# Substitutions in a minibinder against chorismate mutase

The target was chorismate mutase from Nocardiaceae: MADFQHSTGTDAHGEIAQTHDRNPGDDLEKFRRQLDAIDATLLETVRERLLLCLQIGEWKRTSHVPMMQPSRVHVVQERARQFARQHNLSPEFFSSLYELLIAETCRLEDLVIDGPEANVENVRESVGPRSGLTR

The starting design was an 83-residue minibinder: SRQREQEVREILEFKREFKEEVRELKEEVRDSDGDDYDDLKEELRDKVESFRRLYRFFRQRIRDREDREELDRIQEEVEEIVR

Co-folded model of the target and the binder:
């Protein structure tokens, strides 16, 4: 069974070489797949965060609420630092991570609010939203 | 825009309030005479670092020269408090 009787791995598929012994390359590849899955979730979560912030920003714009809430910028950064401390991770790394997230949100908002009419189509397609800060 | 002007006012007001928090914590450190001293000093250090981080972030968003100068003055006052 190990060699799958197609040990030459050729019935359109000749990959039987790893039926008996653990190959260090297989272990590394398993770790890489785990990281790839985590990274996919991370990227999607960041995208979702940016989109929600933009939706909130558009609501703020049409409701005449201020775009940036500076106390909220402070709160989310301090929350990230506390999370890092609780998990024995770097507070500096986590506050820097949130600086990047907030700065990108603000940059996108600026493009929509201050942008020339060239951004009109993006606004129409992106029914939502502009927020620099979700809190 | 008007929303940006309001944003700047809120930034400056928040920084002034945060400066007073730094001043109050500095006074607590100065007046400390017990087991809390080292913890209060670390808390002060963290708060000052947060103040400096927010300064850099907010300064990039303020485009008006006089508003930037006001933010710079608030920052210098904090640096004097903790010097």
């Amino acid at each position: 069974m190990a060699d799958f009787q197609h040990s030459t791995g050729t019935d359109a598929h000749g990959e039987i070489a790893q039926t008996h012994d653990r190959n260090p390359g297989d272990d590394l590849e398993k770790f890489r797949r785990q990281l790839d899955a985590i990274d996919a979730t991370l990227l999607e979560t960041v995208r979702e965060r940016l989109l929600l912030c933009l939706q909130i920003g558009e609501w703020k714009r049409t409701s005449h609420v201020p775009m940036m809430q500076p106390s909220r910028v402070h709160v989310v950064q301090e929350r990230a630092r506390q999370f890092a401390r609780q998990h024995n991770l770097s507070p500096e790394f986590f506050s820097s991570l949130y600086e990047l997230l907030i700065a990108e949100t603000c940059r996108l908002e600026d493009l929509v609010i201050d942008g020339p009419e060239a951004n009109v189509e993006n606004v129409r397609e992106s029914v939502g939203p502009r927020s620099g800060l979700t809190r | 825009s008007r929303q940006r002007e309001q944003e700047v006012r809120e930034i400056l007001e928040f920084k002034r309030e945060f400066k007073e928090e730094v001043r109050e914590l500095k006074e607590e450190v100065r007046d400390s005479d017990g087991d809390d001293y080292d913890d209060l000093k670390e808390e002060l250090r963290d708060k000052v670092e947060s103040f400096r981080r927010l300064y850099r972030f907010f300064r990039q968003r303020i485009r008006d020269r006089e508003d930037r100068e006001e933010l710079d003055r608030i920052q210098e006052e904090v640096e004097e408090i903790v010097r």

Every structure here, and every gain, loss or tie in binding, was computed rather than measured.

## L54->H

Let's begin in the binder's second helix with L54->H, at a leucine that rested against the target's H74. Checked in silico, it looked like a major downgrade from the starting design. The variant could not be placed reliably on the target, so we had no new contacts to inspect. A polar ring may have been a poor replacement for a partly buried leucine.

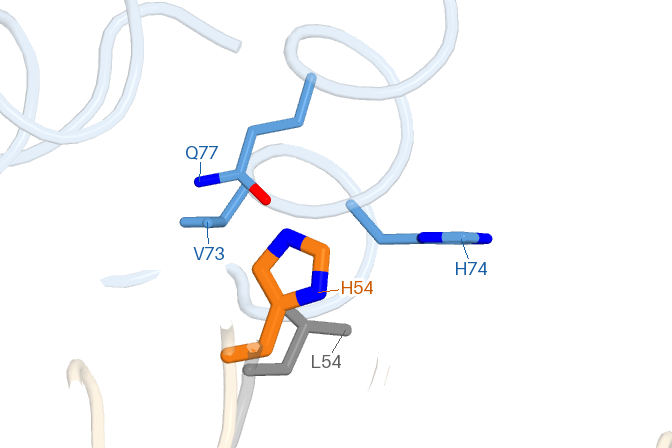
L54->H overlaid on the earlier design's pose, with the old side chain in gray, the new one in orange, and target residues V73, H74 and Q77 in blue. In every panel, a dashed line is a polar contact in that particular model; only those that persist from model to model count as bonds in the text.

## F57->L

One turn along, F57->L replaced a ring that touched the target's M68, V73, I102 and A103. With this substitution made, the binder was predicted to grip far more tightly, and it became the running best. Leucine kept I102 and A103, let go of M68 and V73, and met the target's E99. Meanwhile, binder E7 gained a hydrogen bond to the backbone of target M68. Perhaps a smaller hydrophobic side chain let both helices settle more comfortably.

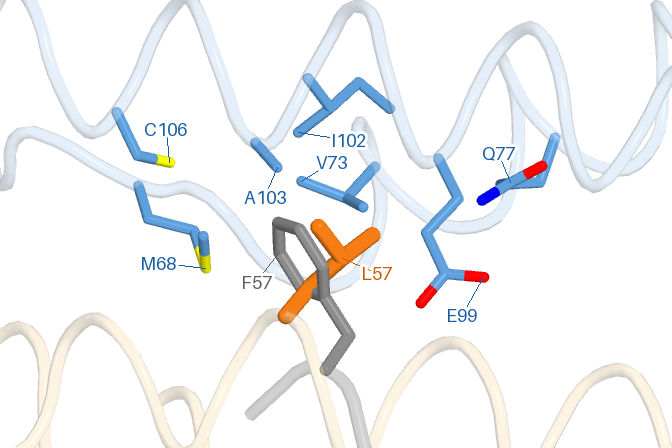
F57->L among target residues M68, V73, Q77, E99, I102, A103 and C106.

## E49->L and S50->K

Next came E49->L and S50->K, both in the second helix. The glutamate sat near the target's similarly charged E92, and the serine hydrogen-bonded to the target's E78. The predicted call was sharply reduced binding. No dependable model of the complex emerged. Removing a repulsion and offering E78 a positive partner might sound attractive, but we could not tell which substitution did the harm, or why.

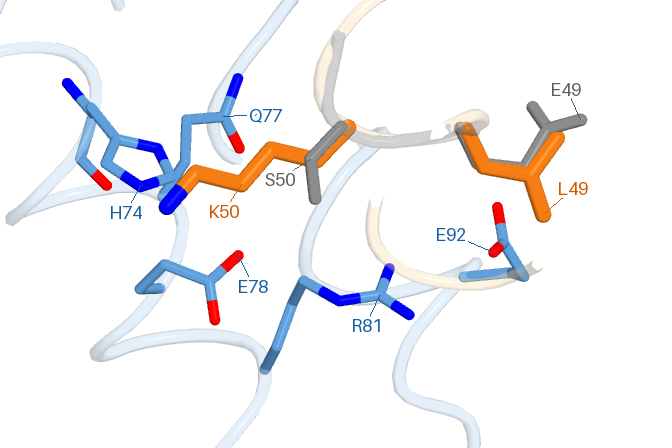
E49->L and S50->K overlaid on the earlier pose, near target H74, Q77, E78, R81 and E92.

## E42->D

E42->D shortened a second-helix glutamate that had no lasting contact with the target. Put simply, the modelled binder stuck about as before, and the running best stood. Aspartate found no steady partner either, so keeping the same charge outside the main interface probably changed little.

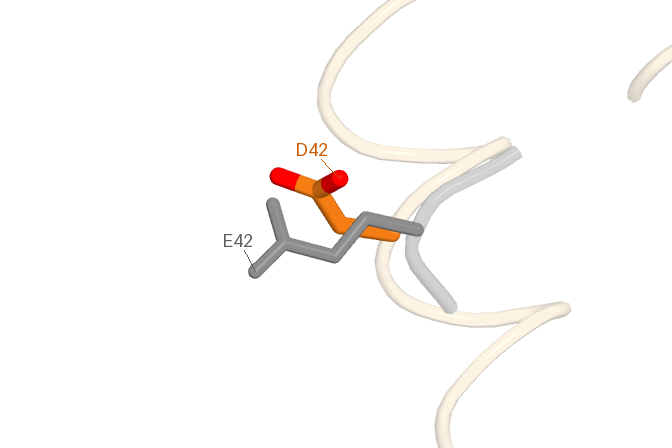
E42->D, with no target residue close enough to be drawn.

## E7->D

Now take the same shortening in the first helix, E7->D. This glutamate lay against the target's P66 and M68, hydrogen-bonded to the M68 backbone, and sat near the target's negative D114. By computation, the variant was a downgrade. Aspartate still touched P66 and M68, but its hydrogen bond went to the backbone of target M67, and binder Q3 and E10 lost contacts. Glutamate's extra reach probably suited this target loop better.

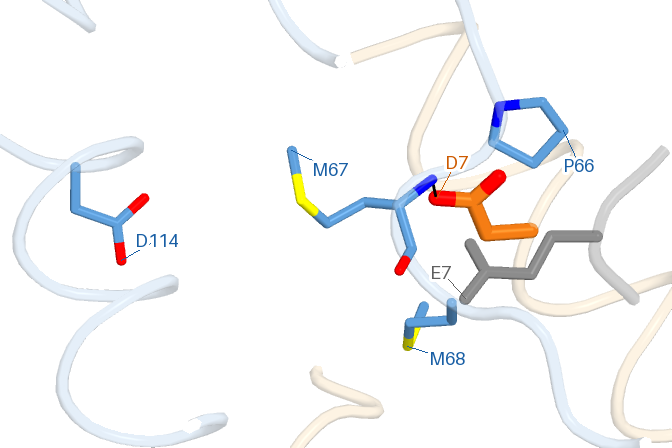
E7->D beside target P66, M67, M68 and D114.

## S50->I

Back in the second helix, S50->I took away the hydroxyl that hydrogen-bonded to the target's E78. Once that was done, the binder was expected to hold on more tightly than the running best, and we carried the substitution forward alongside F57->L. Isoleucine nestled against the target's H74, Q77, E78 and R81. Even polar residues offer stretches of carbon, and covering those plausibly outweighed an exposed hydrogen bond.

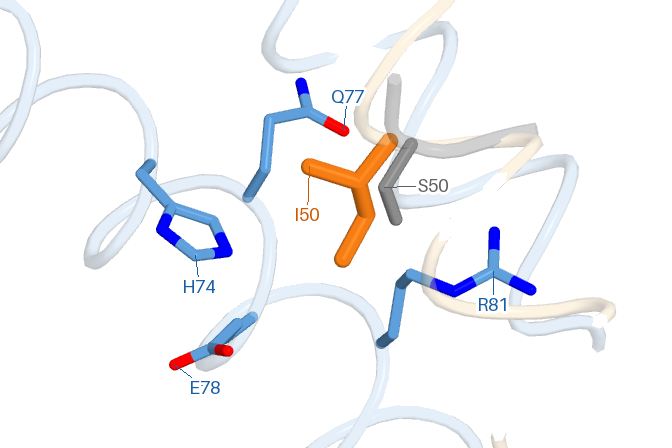
S50->I facing target H74, Q77, E78 and R81.

## R53->D

R53->D reversed a charge in the second helix. The arginine formed salt bridges with the target's E92 and E99, hydrogen-bonded to its S96 and E92 backbone, and touched its S95, though the target's positive R81 was close. The prediction came back as greatly reduced binding. Aspartate hydrogen-bonded to S95, but lost the salt bridges and put a negative charge beside E99. This acidic patch appeared to prefer a positive partner.

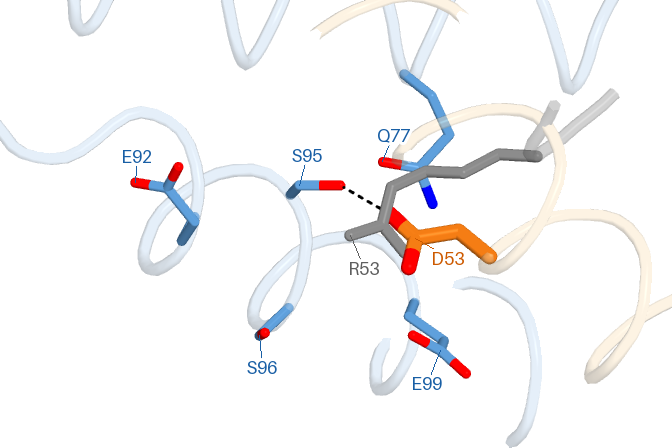
R53->D with target Q77, E92, S95, S96 and E99.

## I50->F

I50->F put an aromatic ring where the binder's isoleucine met the target's H74, Q77, E78 and R81. In short, it made the modelled binder stick far less tightly. Phenylalanine touched the target's V73 and H74 and left the rest of that patch, while binder I11 and F14 lost contacts. The ring was probably too bulky for isoleucine's spot and disturbed the neighbouring helix.

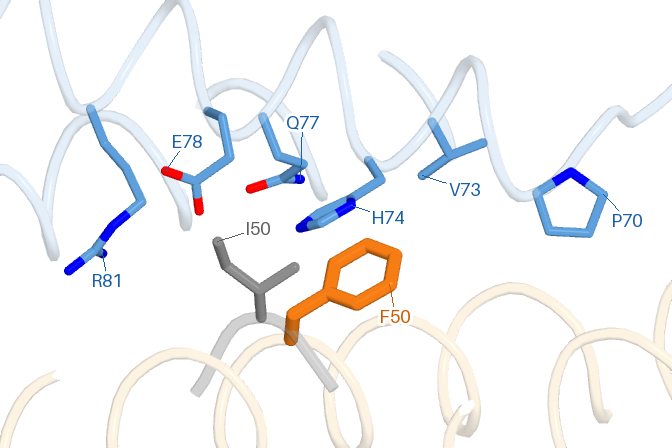
I50->F among target P70, V73, H74, Q77, E78 and R81.

## R56->K and L57->N

R56->K and L57->N changed adjacent second-helix residues. The arginine made a salt bridge with the target's E99, and the leucine leaned on its E99, I102 and A103. In silico, the pair looked like a severe downgrade. The variant's position on the target was left uncertain. Lysine preserved the charge, so I would suspect the polar asparagine facing a hydrophobic patch, but neither substitution was tried alone.

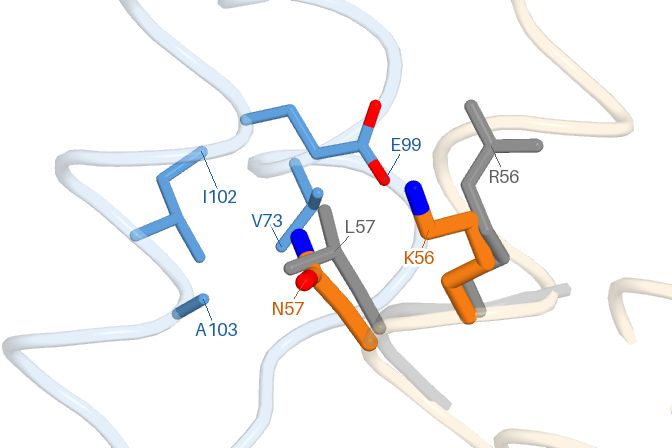
R56->K and L57->N overlaid on the earlier pose, near target V73, E99, I102 and A103.

## E7->A and E49->D

E7->A and E49->D altered a glutamate in each of the two helices. Binder E7 ran along the target's P66, M67 and M68, bonding to the M68 backbone, while binder E49 touched the target's R81 and E92. With both made, the predicted grip was looser than that of the running best. Alanine kept only its contact with M68, without the hydrogen bond. Aspartate formed a salt bridge with R81, but binder R53 lost its own to E92. Either substitution could have contributed.

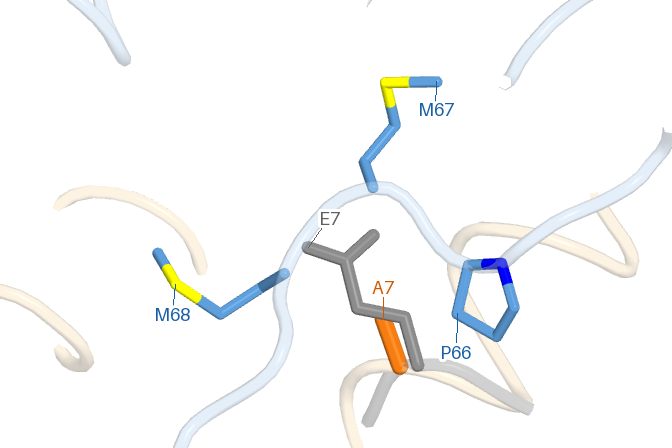
E7->A beside target P66, M67 and M68.

## E42->Y

E42->Y returned to the binder's outlying glutamate, which by now just grazed the target's R85. The predicted call was essentially no effect on binding, and the tyrosine was not kept. Its ring did lie against R85, but binder I50 lost touch with the target's H74 and Q77. Those changes may have cancelled, or this position may simply have mattered little.

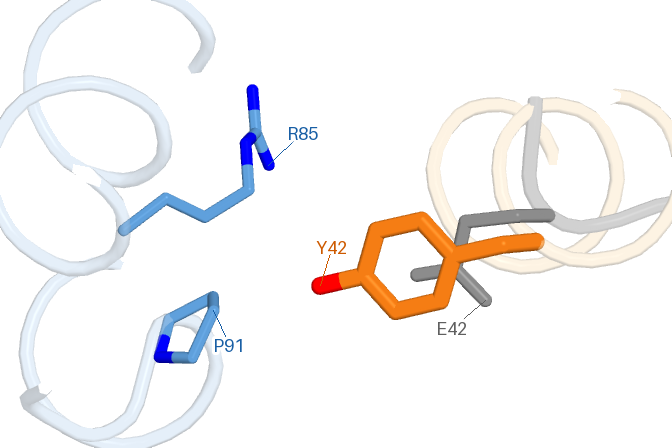
E42->Y near target R85 and P91.

## R53->Y and R61->V

R53->Y and R61->V removed two arginines from the binder's second helix. The first paired with the target's E92 and E99; the second paired with its D110 and D114 and touched its M67 and M68. Put plainly, the variant was predicted to stick much less tightly. It gave no trustworthy bound arrangement. Losing salt bridges at both acidic patches was a likely cause, although we could not divide the blame.

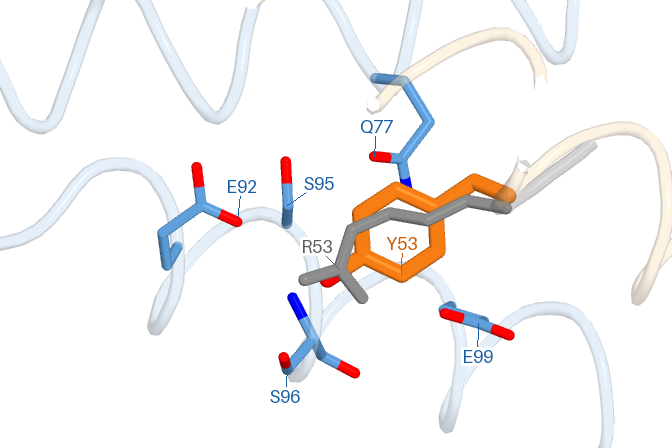
R53->Y overlaid on the earlier pose, near target Q77, E92, S95, S96 and E99.

## S1->D and I50->N

S1->D changed the binder's first residue, which had no steady partner, and I50->N changed the isoleucine lying against the target's H74, Q77, E78 and R81. Checked computationally, this looked like a large step down. Aspartate made no lasting contact, while asparagine hydrogen-bonded to H74 and E78. As with serine at position 50, polar bonds seemed a poor trade for isoleucine's fit, though an effect of S1->D could not be excluded.

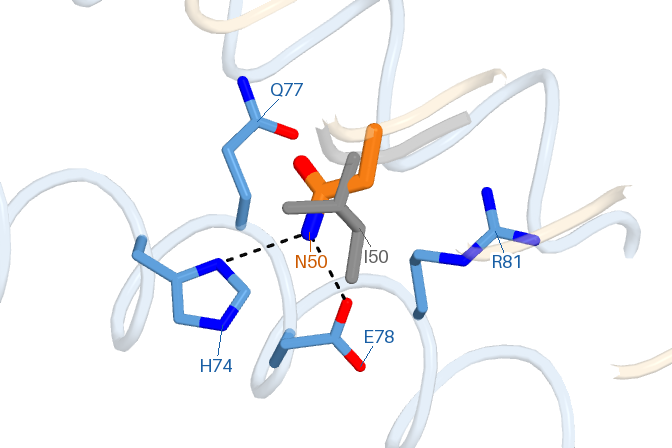
I50->N facing target H74, Q77, E78 and R81.

## E49->Y and R56->Y

E49->Y and R56->Y brought two tyrosines into the second helix. The glutamate had touched the target's R81 and E92, and the arginine had paired with its E99. Once both were in, the binder was expected to grip far more loosely than the running best. Binder Y49 still met R81 and E92, but Y56 had no steady partner, and I50 lost contacts. The missing salt bridge may have mattered, though this variant did not isolate it.

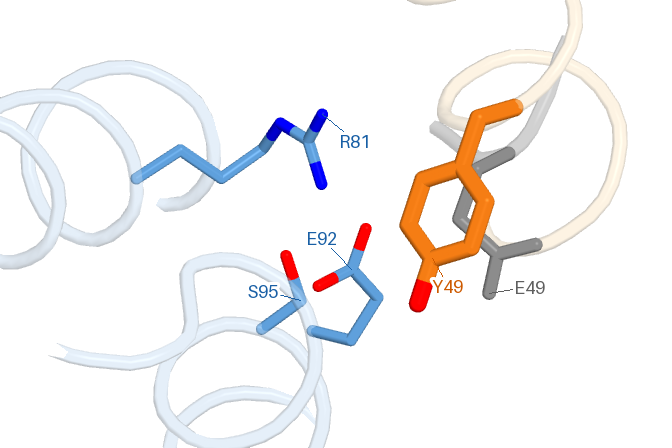
E49->Y near target R81, E92 and S95.

## Q60->T

Farther along that helix, Q60->T replaced a glutamine that touched the target's A103 and hydrogen-bonded to its backbone. Here the prediction was reduced binding. Threonine made no persistent contact, and binder L57 came away from the target's E99. Threonine was probably too short to span the gap, and its branched side chain is generally less comfortable in a helix.

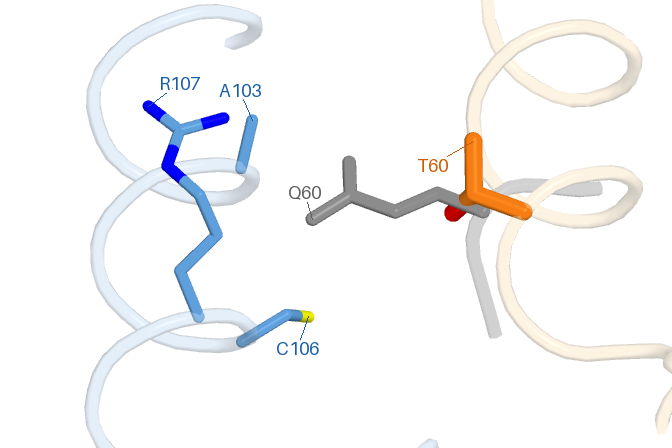
Q60->T beside target A103, C106 and R107.

## R53->S

R53->S put a small, neutral residue in place of the binder arginine that bridged the target's E92 and E99. Simply put, the modelled binder stuck less tightly. Serine hydrogen-bonded to the target's Q77 and E99, but could not replace the salt bridges. The loss was milder than with aspartate, plausibly because serine removed an attraction without adding a repulsion.

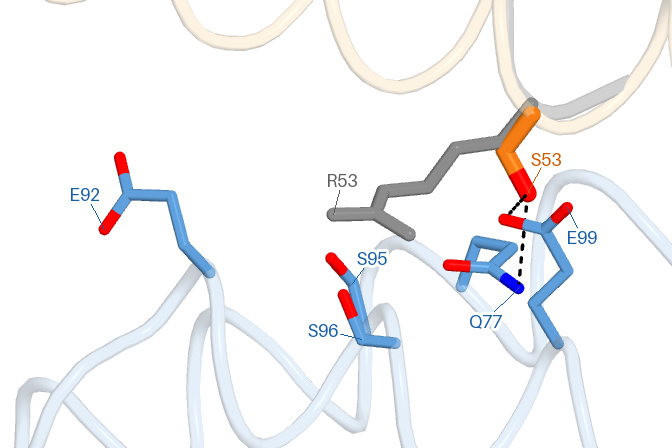
R53->S with target Q77, E92, S95, S96 and E99.

## Q3->E and F14->H

Over in the first helix, Q3->E came with F14->H. The glutamine touched the target's H64 and V65 and hydrogen-bonded to the backbone of its K60 and V65. The phenylalanine covered the target's P70, S71 and H74. In silico, the pair looked like an upgrade, and this variant became the running best.

Glutamate gave up the backbone bonds and hydrogen-bonded to H64. Histidine kept the old ring's partners and added a hydrogen bond to H74, while binder E10 and I11 gained contact with P70. Either new bond might have helped, but the credit belonged to the pair.

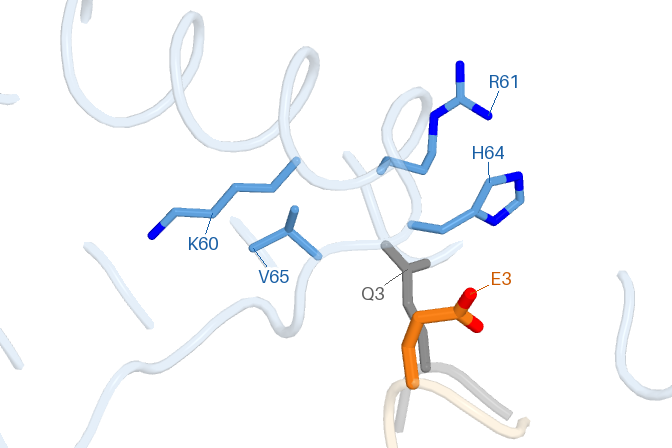
Q3->E beside the target's K60, R61, H64 and V65.

## H14->V

H14->V then replaced that binder histidine, with its contacts to the target's P70, S71 and H74. With valine in place, the predicted grip was far looser than that of the running best. Valine still reached P70 and H74, but lost S71 and the hydrogen bond to H74. This surface seemed to favor a broad, flat ring over a short, branched side chain.

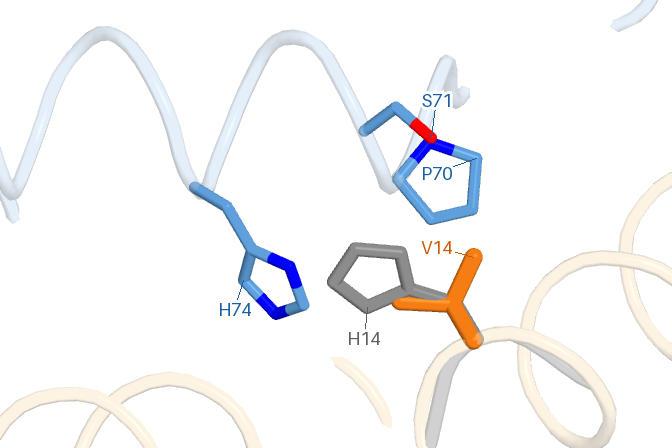
H14->V against target P70, S71 and H74.

## E49->R

E49->R reversed the charge of the second-helix glutamate near the target's negative E92. The predicted call was a steep drop in binding, so the running best stood. No convincing bound structure emerged, leaving no contacts to explain the result. One possibility was that arginine crowded other positive charges, the target's R81 and the binder's own R53.

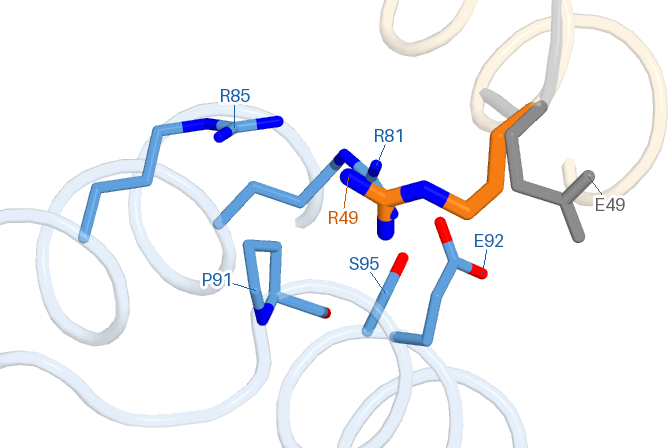
E49->R overlaid on the earlier pose, near target R81, R85, P91, E92 and S95.

## The design with Q3->E, F14->H, S50->I and F57->L

The best design overall carried these four substitutions. It was predicted to bind far better than the start, and its interface was modelled with confidence.

Its sequence was: SREREQEVREILEHKREFKEEVRELKEEVRDSDGDDYDDLKEELRDKVEIFRRLYRLFRQRIRDREDREELDRIQEEVEEIVR

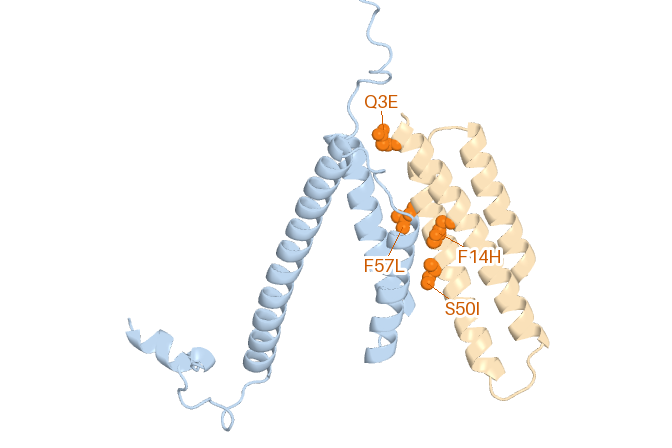
The whole final complex, with the target in pale blue, the binder in pale orange, and side chains that differ from the start as orange spheres.

So what did this target want from a binder? Along the second helix, the predictions favored medium-sized aliphatic side chains: isoleucine at 50 against the target's E78 and R81, leucine at 54 against its V73 and H74, and leucine at 57 against its I102 and A103. Around these, they favored long polar side chains, especially arginine at 53 for the target's E92 and E99, and glutamine at 60. The binder's R56 and R61 also paired with target acids, though each was changed only alongside another residue.

Along the first helix, the predictions favored glutamate at 7, long enough to bond to the target's M68 backbone, and a ring at 14 over the target's P70, S71 and H74. Histidine there, together with glutamate at 3, fared best.

They argued against an aromatic ring at binder positions 50, 54 or 57, against shortening 7, 14, 53 or 60, and against an acid at 53. Position 42 tolerated both substitutions tried, whereas every variant that changed binder E49 fared worse, although only arginine was tried alone. Despite the like charge nearby, the predictions favored leaving that glutamate in place.